Minibinder design against an Arachis F-box/FBD/LRR-repeat protein

The target was F-box/FBD/LRR-repeat protein At5g56420-like isoform X1, from Arachis.

Target sequence (possibly a single domain): MVEAHLDILHNDIKYIGWVPHLLHALRETKFLALKGYTALCLFSAPAFEFHRLLNLELDVPCFNTNFLLNFLHNSHVLETLVIHDISRDKYFRPLEYDGTAPPTMVPNCVTSHLKSFEFRGYEDSAGEREFIAYLLQRGLALKTVTIHLKYVFNQETKYDIVSELSAIPRGSATCQLNFIDQNAVEHGMNSH

Starting binder sequence: MSDDETRVRLYLRAPRADAERTLDLVLRLATEVLGLEIDPDTVDVTARIRNSPFNAEFTFVPVD

Modelled complex:
Amino acid sequence: MVEAHLDILHNDIKYIGWVPHLLHALRETKFLALKGYTALCLFSAPAFEFHRLLNLELDVPCFNTNFLLNFLHNSHVLETLVIHDISRDKYFRPLEYDGTAPPTMVPNCVTSHLKSFEFRGYEDSAGEREFIAYLLQRGLALKTVTIHLKYVFNQETKYDIVSELSAIPRGSATCQLNFIDQNAVEHGMNSH
Amino acid sequence: MSDDETRVRLYLRAPRADAERTLDLVLRLATEVLGLEIDPDTVDVTARIRNSPFNAEFTFVPVD
């Protein structure tokens, strides 16, 4: 199985119970994208091990570090991670993550395999900063980390974010930390 | 009821046997949980199915 993309939205808890069965069938995929609110279906699900997963893209409607760390612990050979924090969408209240505490050891994919990390929808929250710092510090194979700065951040805030994240020690000597500054004027939007 | 709030989209690129097994599971999910009526004679691994009112869409692409 080469590539799978899921986009499941449902507000009935009985449908939440069916998504784990579908993901179990997709366990051998090399590329997985969980779009929209699909990842919420996994907050109360059993752990899933992904032995062949190389690329993971997650839309995160409720940012939770323990959920992300458990996913990484179970993605043994992961090379590329894209996180899109969509929690600022006013659509749903946070759900409680029902998973076990992650192991205290660093995930194998973080130390040995993860080469590329991209973060979209950065809110500058403590949880987001802690997760990014963890990957920068523990990611011994990282080559690139890319953080997208929202166009609604003013330039002083963007400068402060860049300065803070750039000061984090990097476990990989060759890791390049990149910032994407979206200019709303170039996209036909007002610059604020 | 608010059928626009139920959305199931799956894009799968896989060897034919894996795609066929996954399609069988997806069709059971669609009928048993989502209440969709699907004519199995019109479905193949390259087919796109869009069913109203559930906004279901399934796309299967063989890689062989």

All structures and effects on binding were computed predictions, and none was measured.

1. Where the binder took arginine 9 to asparagine and threonine 22 to isoleucine, its predicted affinity was preserved. On the binder's first strand, Asn9 kept the backbone hydrogen bond to target Asp7 but lost the salt bridge. On its helix, Ile22 packed against target Met1, Ala25 and Leu26, where threonine had made only glancing contact. The two effects may have cancelled, and the starting design remained the running best.

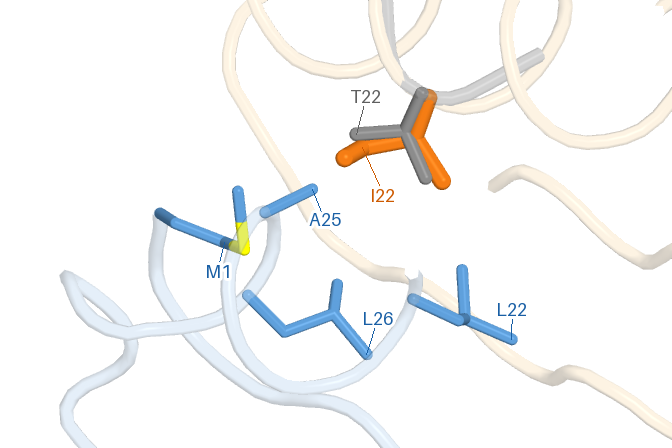
Threonine 22 to isoleucine, with the old side chain gray, the new one orange, and target Met1, Leu22, Ala25 and Leu26 blue. The close-ups each come from a single predicted structure, whose polar contacts are dashed; only those that persist from model to model count as bonds in the text.

2. As for arginine 7 to lysine, arginine 9 to glutamine, leucine 12 to lysine and leucine 29 to tryptophan, this candidate was predicted to bind far more loosely. It could not be placed reliably on the target. Binder Leu12 had rested against target Met1 and Ala4, so a charge there may have been costly, though no substitution was tested alone.

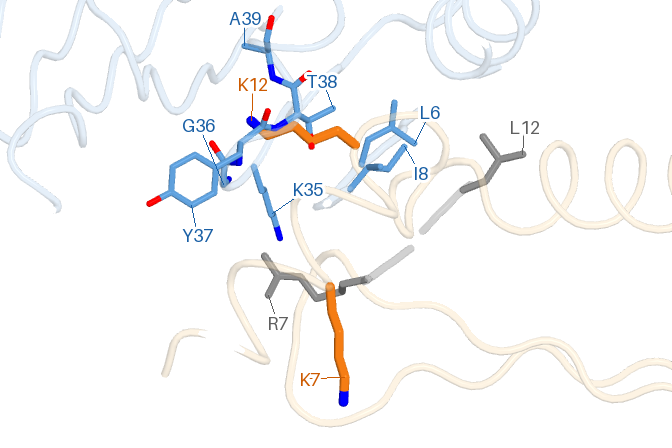
Arginine 7 to lysine and leucine 12 to lysine, overlaid on the earlier pose, with target Leu6, Ile8 and Lys35 through Ala39.

3. With glutamate 5 to arginine, threonine 22 to phenylalanine, leucine 29 to serine and valine 33 to threonine, the binder's affinity was expected to increase. Its Phe22 reached target Met1, Leu6, Leu22, Ala25 and Leu26, a nonpolar patch suited to a large ring. Binder Ser29 replaced packing against target Trp18 with a hydrogen bond, while binder positions 5 and 33 lost their firm contacts. The ring was a plausible but unproven source of the gain. All four substitutions entered the running best.

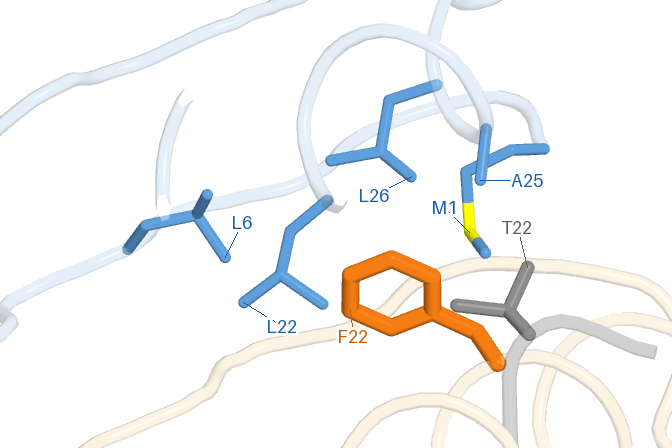
Threonine 22 to phenylalanine, with target Met1, Leu6, Leu22, Ala25 and Leu26.

4. Alanine 30 to lysine and leucine 34 to methionine in the binder's helix gave a poorer predicted binder than the running best. Its Lys30 still met target Trp18, but Met34 gave up leucine's packing against target Tyr15 and Trp18. The binder shifted, losing helix contacts with target Leu22 and the hydrogen bond from its Ser29. The longer, more flexible side chains may have unseated the helix.

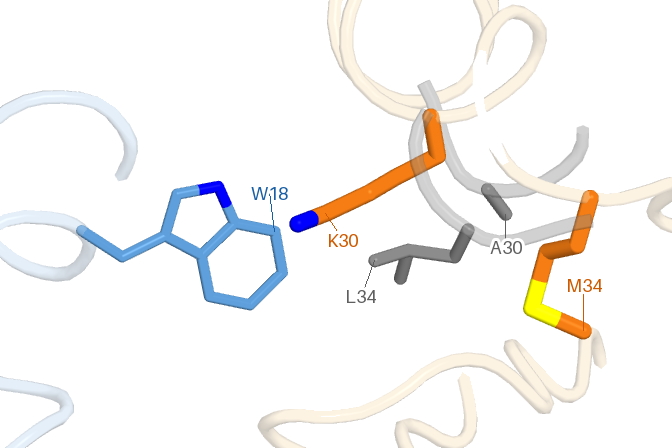
Leucine 34 to methionine and alanine 30 to lysine near target Trp18, with the old binder overlaid on the new pose.

5. The predicted change in binding for arginine 5 to histidine, arginine 13 to asparagine, alanine 14 to glycine and phenylalanine 22 to tyrosine was a decrease. Binder Asn13 lost the salt bridge to target Glu3, and binder His5 and Gly14 made only faint contacts. The binder's Tyr22 lay against target Val2, Leu26 and Thr29, having left most of the nonpolar patch, perhaps because its hydroxyl was hard to bury.

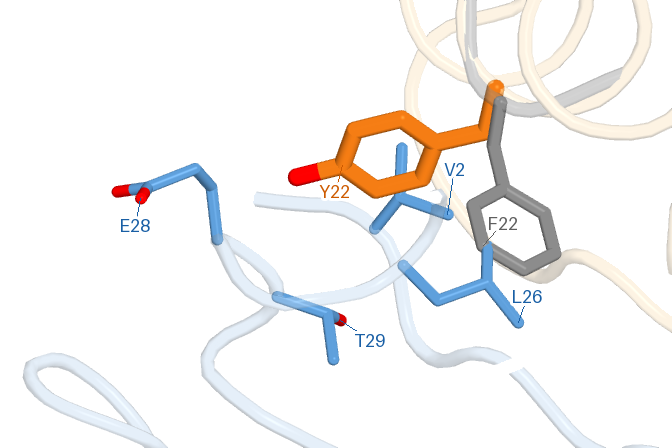
Phenylalanine 22 to tyrosine near target Val2, Leu26, Glu28 and Thr29, with the old binder overlaid on the new pose.

6. The verdict on aspartate 3 to glutamate, phenylalanine 22 to valine, leucine 34 to proline and aspartate 44 to glycine was that modelled binding worsened. Binder Val22 reached only Leu26 of the target's patch, and binder Pro34, a poor helix former, merely grazed target Tyr15. The lost packing probably outweighed a new backbone hydrogen bond from binder Glu3 to target Asn11. Binder position 44 stayed outside the interface.

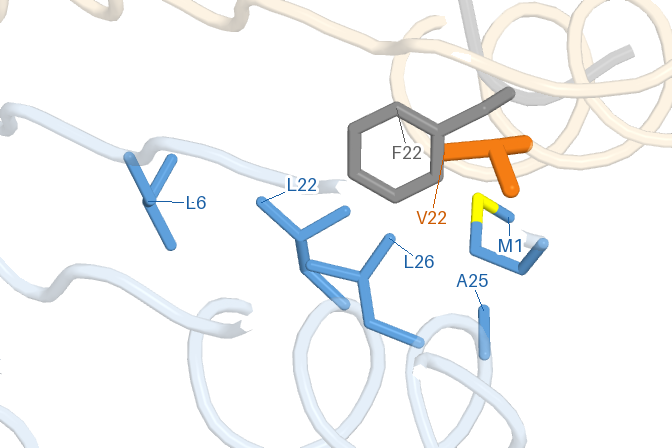
Phenylalanine 22 to valine, with target Met1, Leu6, Leu22, Ala25 and Leu26.

7. Where the binder's first strand took arginine 9 to tyrosine and tyrosine 11 to lysine, predicted affinity slipped. Both positions kept their backbone hydrogen bonds, to target Asp7 and His5 respectively, but lysine lacked the ring's contact with target Glu3. Binder Leu25 and Val26 also came away from target Leu22. Strand pairing alone was apparently not enough to hold the rest of the interface in place.

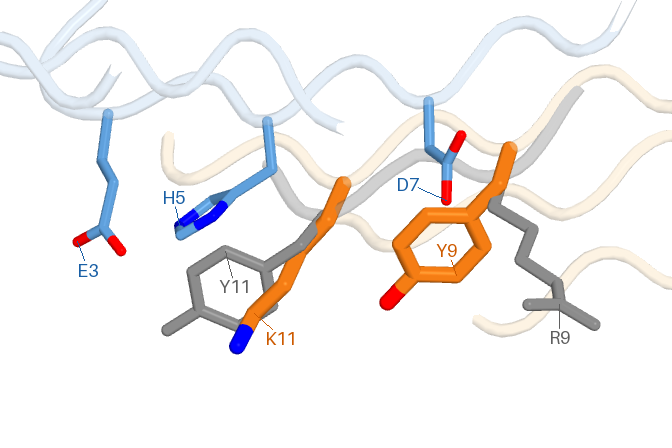
Tyrosine 11 to lysine and arginine 9 to tyrosine, with target Glu3, His5 and Asp7.

8. As for valine 8 to asparagine and tyrosine 11 to histidine, this candidate was predicted to bind much more loosely. No dependable model of the complex emerged. Binder Val8 had sat against target Ile8 and Trp18, and binder Tyr11 against target Glu3 and His5. A polar amide may have been ill suited to valine's hydrophobic surroundings, although the histidine could have shared the blame.

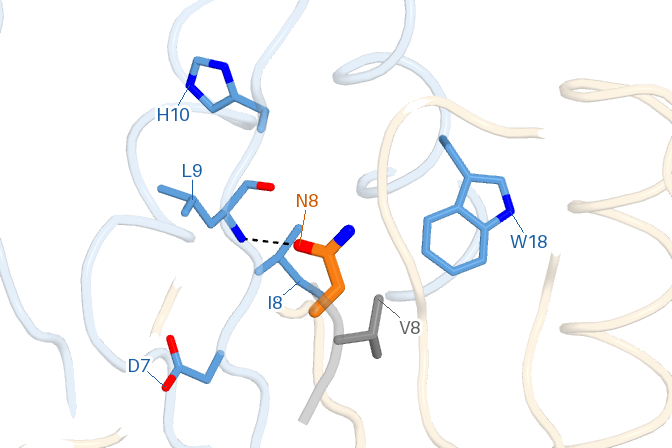
Valine 8 to asparagine, with target Asp7, Ile8, Leu9, His10 and Trp18.

9. With valine 26 to leucine and alanine 30 to valine, the binder's affinity was expected to decrease. Both helix positions still touched target Trp18, and binder Leu26 also met target Leu22. However, binder Ser29 lost its hydrogen bond to target Trp18, and binder Leu36 left target Tyr15. The larger side chains found no new partners and may have crowded an already filled space.

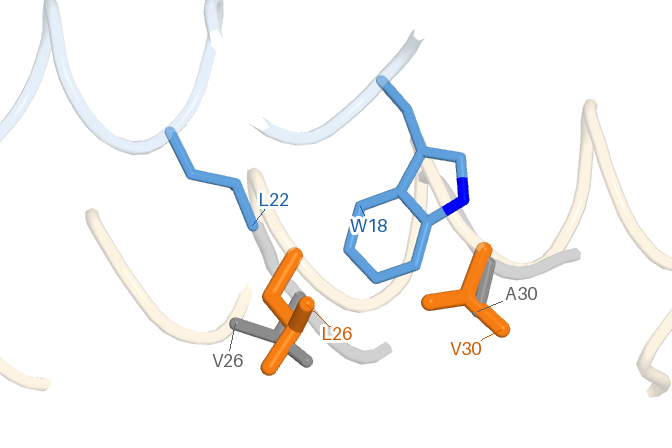
Valine 26 to leucine and alanine 30 to valine, with target Trp18 and Leu22.

10. Leucine 25 to methionine and leucine 34 to valine in the binder's helix gave a far poorer predicted binder than the running best. Binder position 25 moved from target Leu22 to Ala25, while binder Val34 touched target Lys14 as well as Tyr15 and Trp18. These contacts did not explain so large a drop. Valine's low helix propensity was one possible factor.

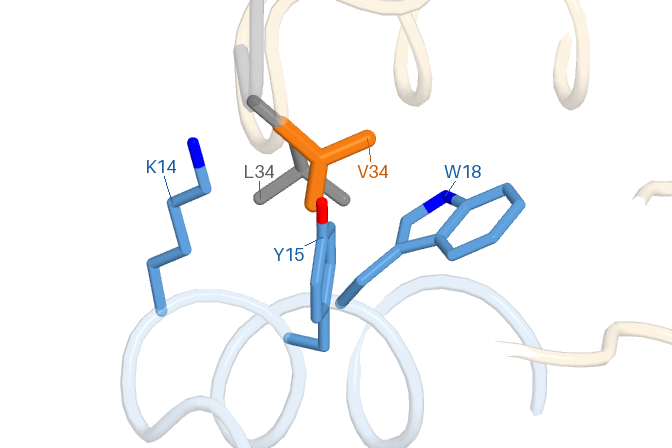
Leucine 34 to valine, with target Lys14, Tyr15 and Trp18.

11. The computed change in binding for arginine 7 to glutamate and phenylalanine 22 to methionine was a decrease. Reversing the charge at binder position 7 exchanged a salt bridge with target Asp7 for one with target Lys14. Binder Met22 touched target Val2 but kept only Leu26 of the ring's former partners, suggesting that a flexible chain covered the patch less well.

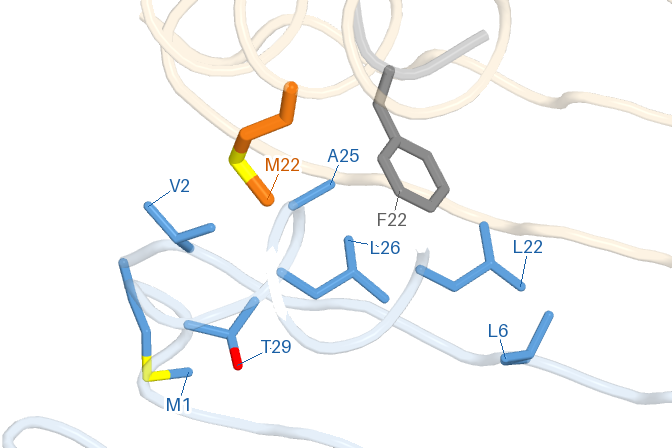
Phenylalanine 22 to methionine, with target Met1, Val2, Leu6, Leu22, Ala25, Leu26 and Thr29.

12. The verdict on aspartate 3 to lysine, leucine 10 to proline, alanine 14 to leucine and phenylalanine 22 to tyrosine was that predicted binding worsened sharply. The binder's placement was too uncertain to read contacts from. Its position 10 lay midway along the strand that paired with the target, and proline's constrained backbone could have distorted that strand. The other substitutions may also have contributed.

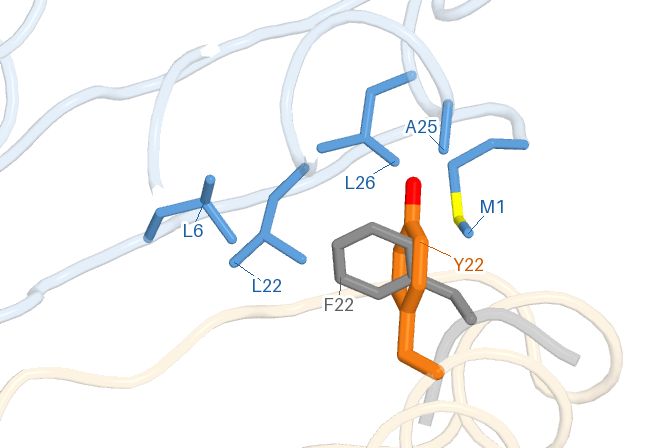
Phenylalanine 22 to tyrosine, overlaid on the earlier pose, with target Met1, Leu6, Leu22, Ala25 and Leu26.

13. Where the binder took aspartate 3 to glutamate and alanine 14 to glycine, its predicted affinity climbed. Its Glu3, in a loop, only brushed target Asn11, and its Gly14 gave up alanine's packing against target Met1. Binder Asp18, however, gained a hydrogen bond to the backbone of target Met1, possibly because glycine made room. Both substitutions had appeared in losing candidates that also replaced binder Phe22, and both now joined the running best.

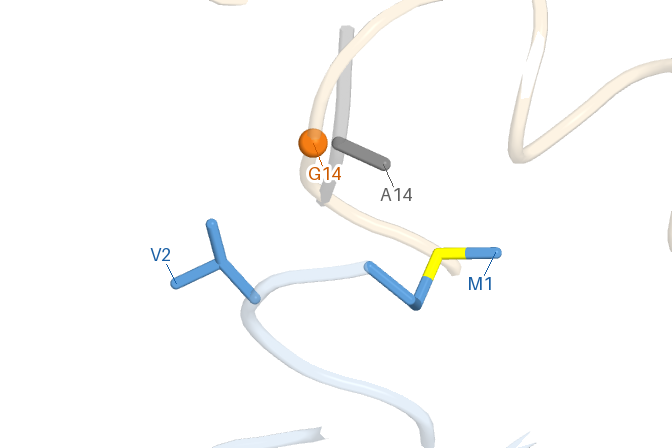
Alanine 14 to glycine, with target Met1 and Val2.

14. As for aspartate 18 to glutamate and valine 45 to arginine, this candidate was predicted to bind far more loosely. The binder's longer Glu18 lost the hydrogen bond to target Met1 and lay against target Val2. The binder shifted, and its Arg7 lost the salt bridge to target Asp7. Arg45, on the binder's second strand, made no lasting target contact, but could have unsettled the fold.

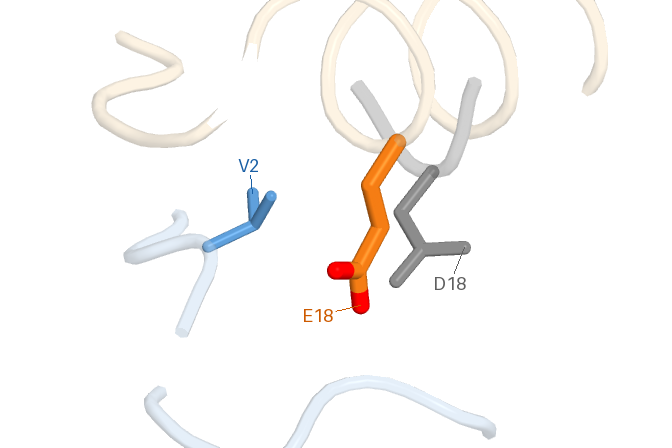
Aspartate 18 to glutamate near target Val2, with the old binder overlaid on the new pose.

15. With threonine 6 to leucine and arginine 13 to asparagine, the binder's affinity was expected to stay put. Its Leu6 added target Ile8 and Tyr15 to existing contacts with His10 and Trp18. Further along the strand, binder Asn13 kept its backbone hydrogen bonds but lost the salt bridge to target Glu3. Gain and loss may have balanced, and neither substitution was kept.

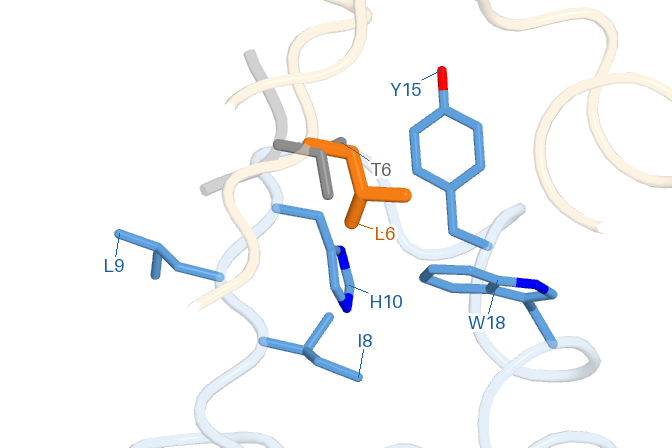
Threonine 6 to leucine, with target Ile8, Leu9, His10, Tyr15 and Trp18.

16. Arginine 7 to lysine, leucine 12 to valine, serine 29 to asparagine and leucine 34 to valine gave a much poorer predicted binder than the running best. No trustworthy arrangement of the complex was found. The replaced residues had engaged target Met1, Ala4, Asp7, Leu9 and Trp18. Each substitution was chemically conservative, which suggested that side-chain length and shape mattered at one or more of these sites.

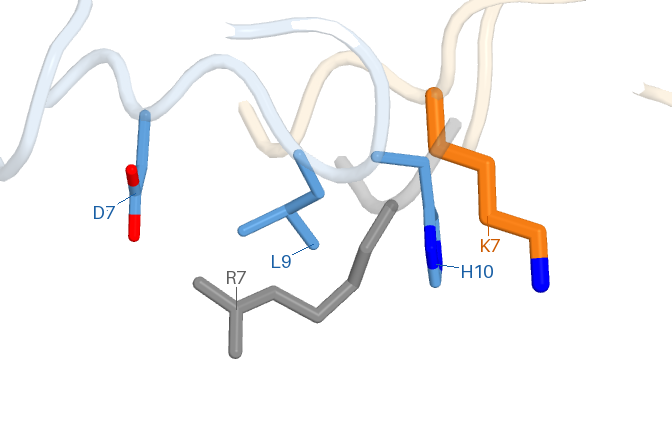
Arginine 7 to lysine, with target Asp7, Leu9 and His10.

17. The predicted change in binding for leucine 12 to aspartate, glycine 14 to phenylalanine, serine 29 to asparagine and leucine 34 to isoleucine was a large decrease. The binder again had no well-defined position on the target. Its Asp12 put a charge where leucine had met target Met1 and Ala4, and its Phe14 added bulk near target Val2. Either could have hurt, as could the helix substitutions.

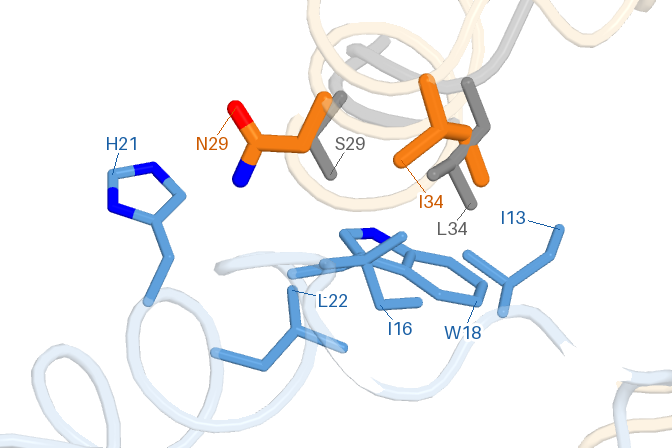
Leucine 34 to isoleucine and serine 29 to asparagine, overlaid on the earlier pose, with target Ile13, Ile16, Trp18, His21 and Leu22.

18. The verdict on alanine 47 to valine and proline 62 to isoleucine was that modelled binding improved. Ile62, on the binder's third strand, packed against target Trp18, which proline had not engaged, while binder Val47 stayed outside the interface. The binder shifted, gaining contacts with target Val2 and His10 but losing others, including its Arg7 salt bridge. Both new residues favor strands, so a firmer sheet may have helped alongside the new packing. Both were carried forward.

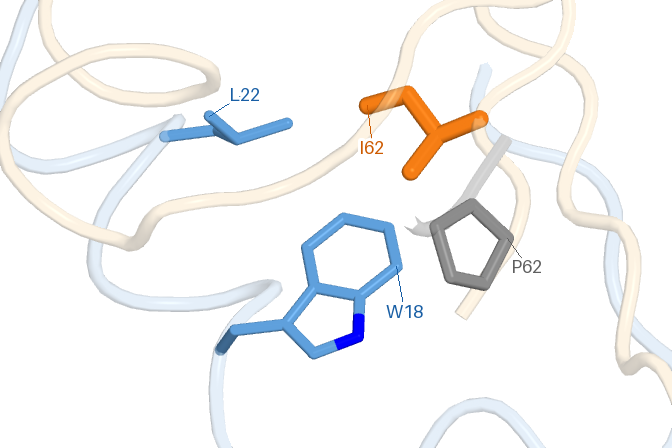
Proline 62 to isoleucine near target Trp18 and Leu22, with the old binder overlaid on the new pose.

The best design overall combined the substitutions of candidates 3, 13 and 18. It was predicted to bind far better than the starting design, with a confidently modelled interface.

Final binder sequence: MSEDRTRVRLYLRGPRADAERFLDLVLRSATETLGLEIDPDTVDVTVRIRNSPFNAEFTFVIVD

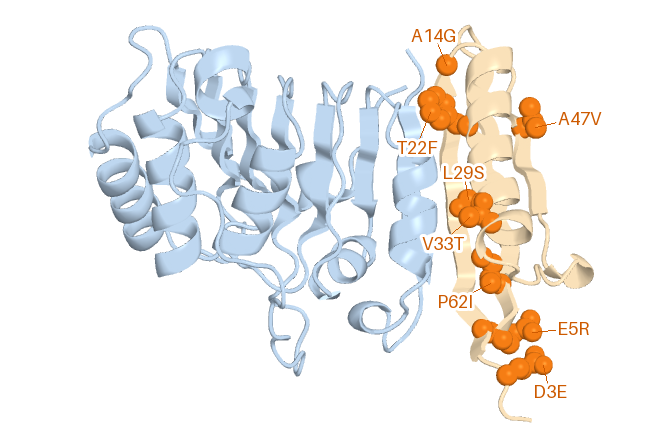
The final complex, with the target pale blue, the binder pale orange and side chains that differ from the start as orange spheres.

The predictions favored a binder strand whose positions 7, 9, 11 and 13 paired through the backbone with target Leu9, Asp7, His5 and Glu3. Nonpolar binder Val8 and Leu12 rested on target Ile8 and Ala4, and the aromatic binder Tyr11 lay on target His5. Salt bridges appeared more negotiable, since candidates with asparagine at binder position 9 or 13 held level when packing was added elsewhere.

They also favored hydrophobic cover for the target's helical surface. Phenylalanine fared best at binder position 22, finally contacting target Val2, Leu26, Glu28 and Thr29, while binder Leu34, Leu36 and Ile62 gathered around target Trp18. The best design kept compact residues at binder Gly14, Asp18, Val26 and Ala30.

The predictions disfavored proline in the binder's pairing strand, polar residues at its positions 8 and 12, extra bulk at 26 and 30, and every candidate that replaced its Leu12, Phe22 or Leu34. Because substitutions always came in groups, these preferences for single positions remained inferences.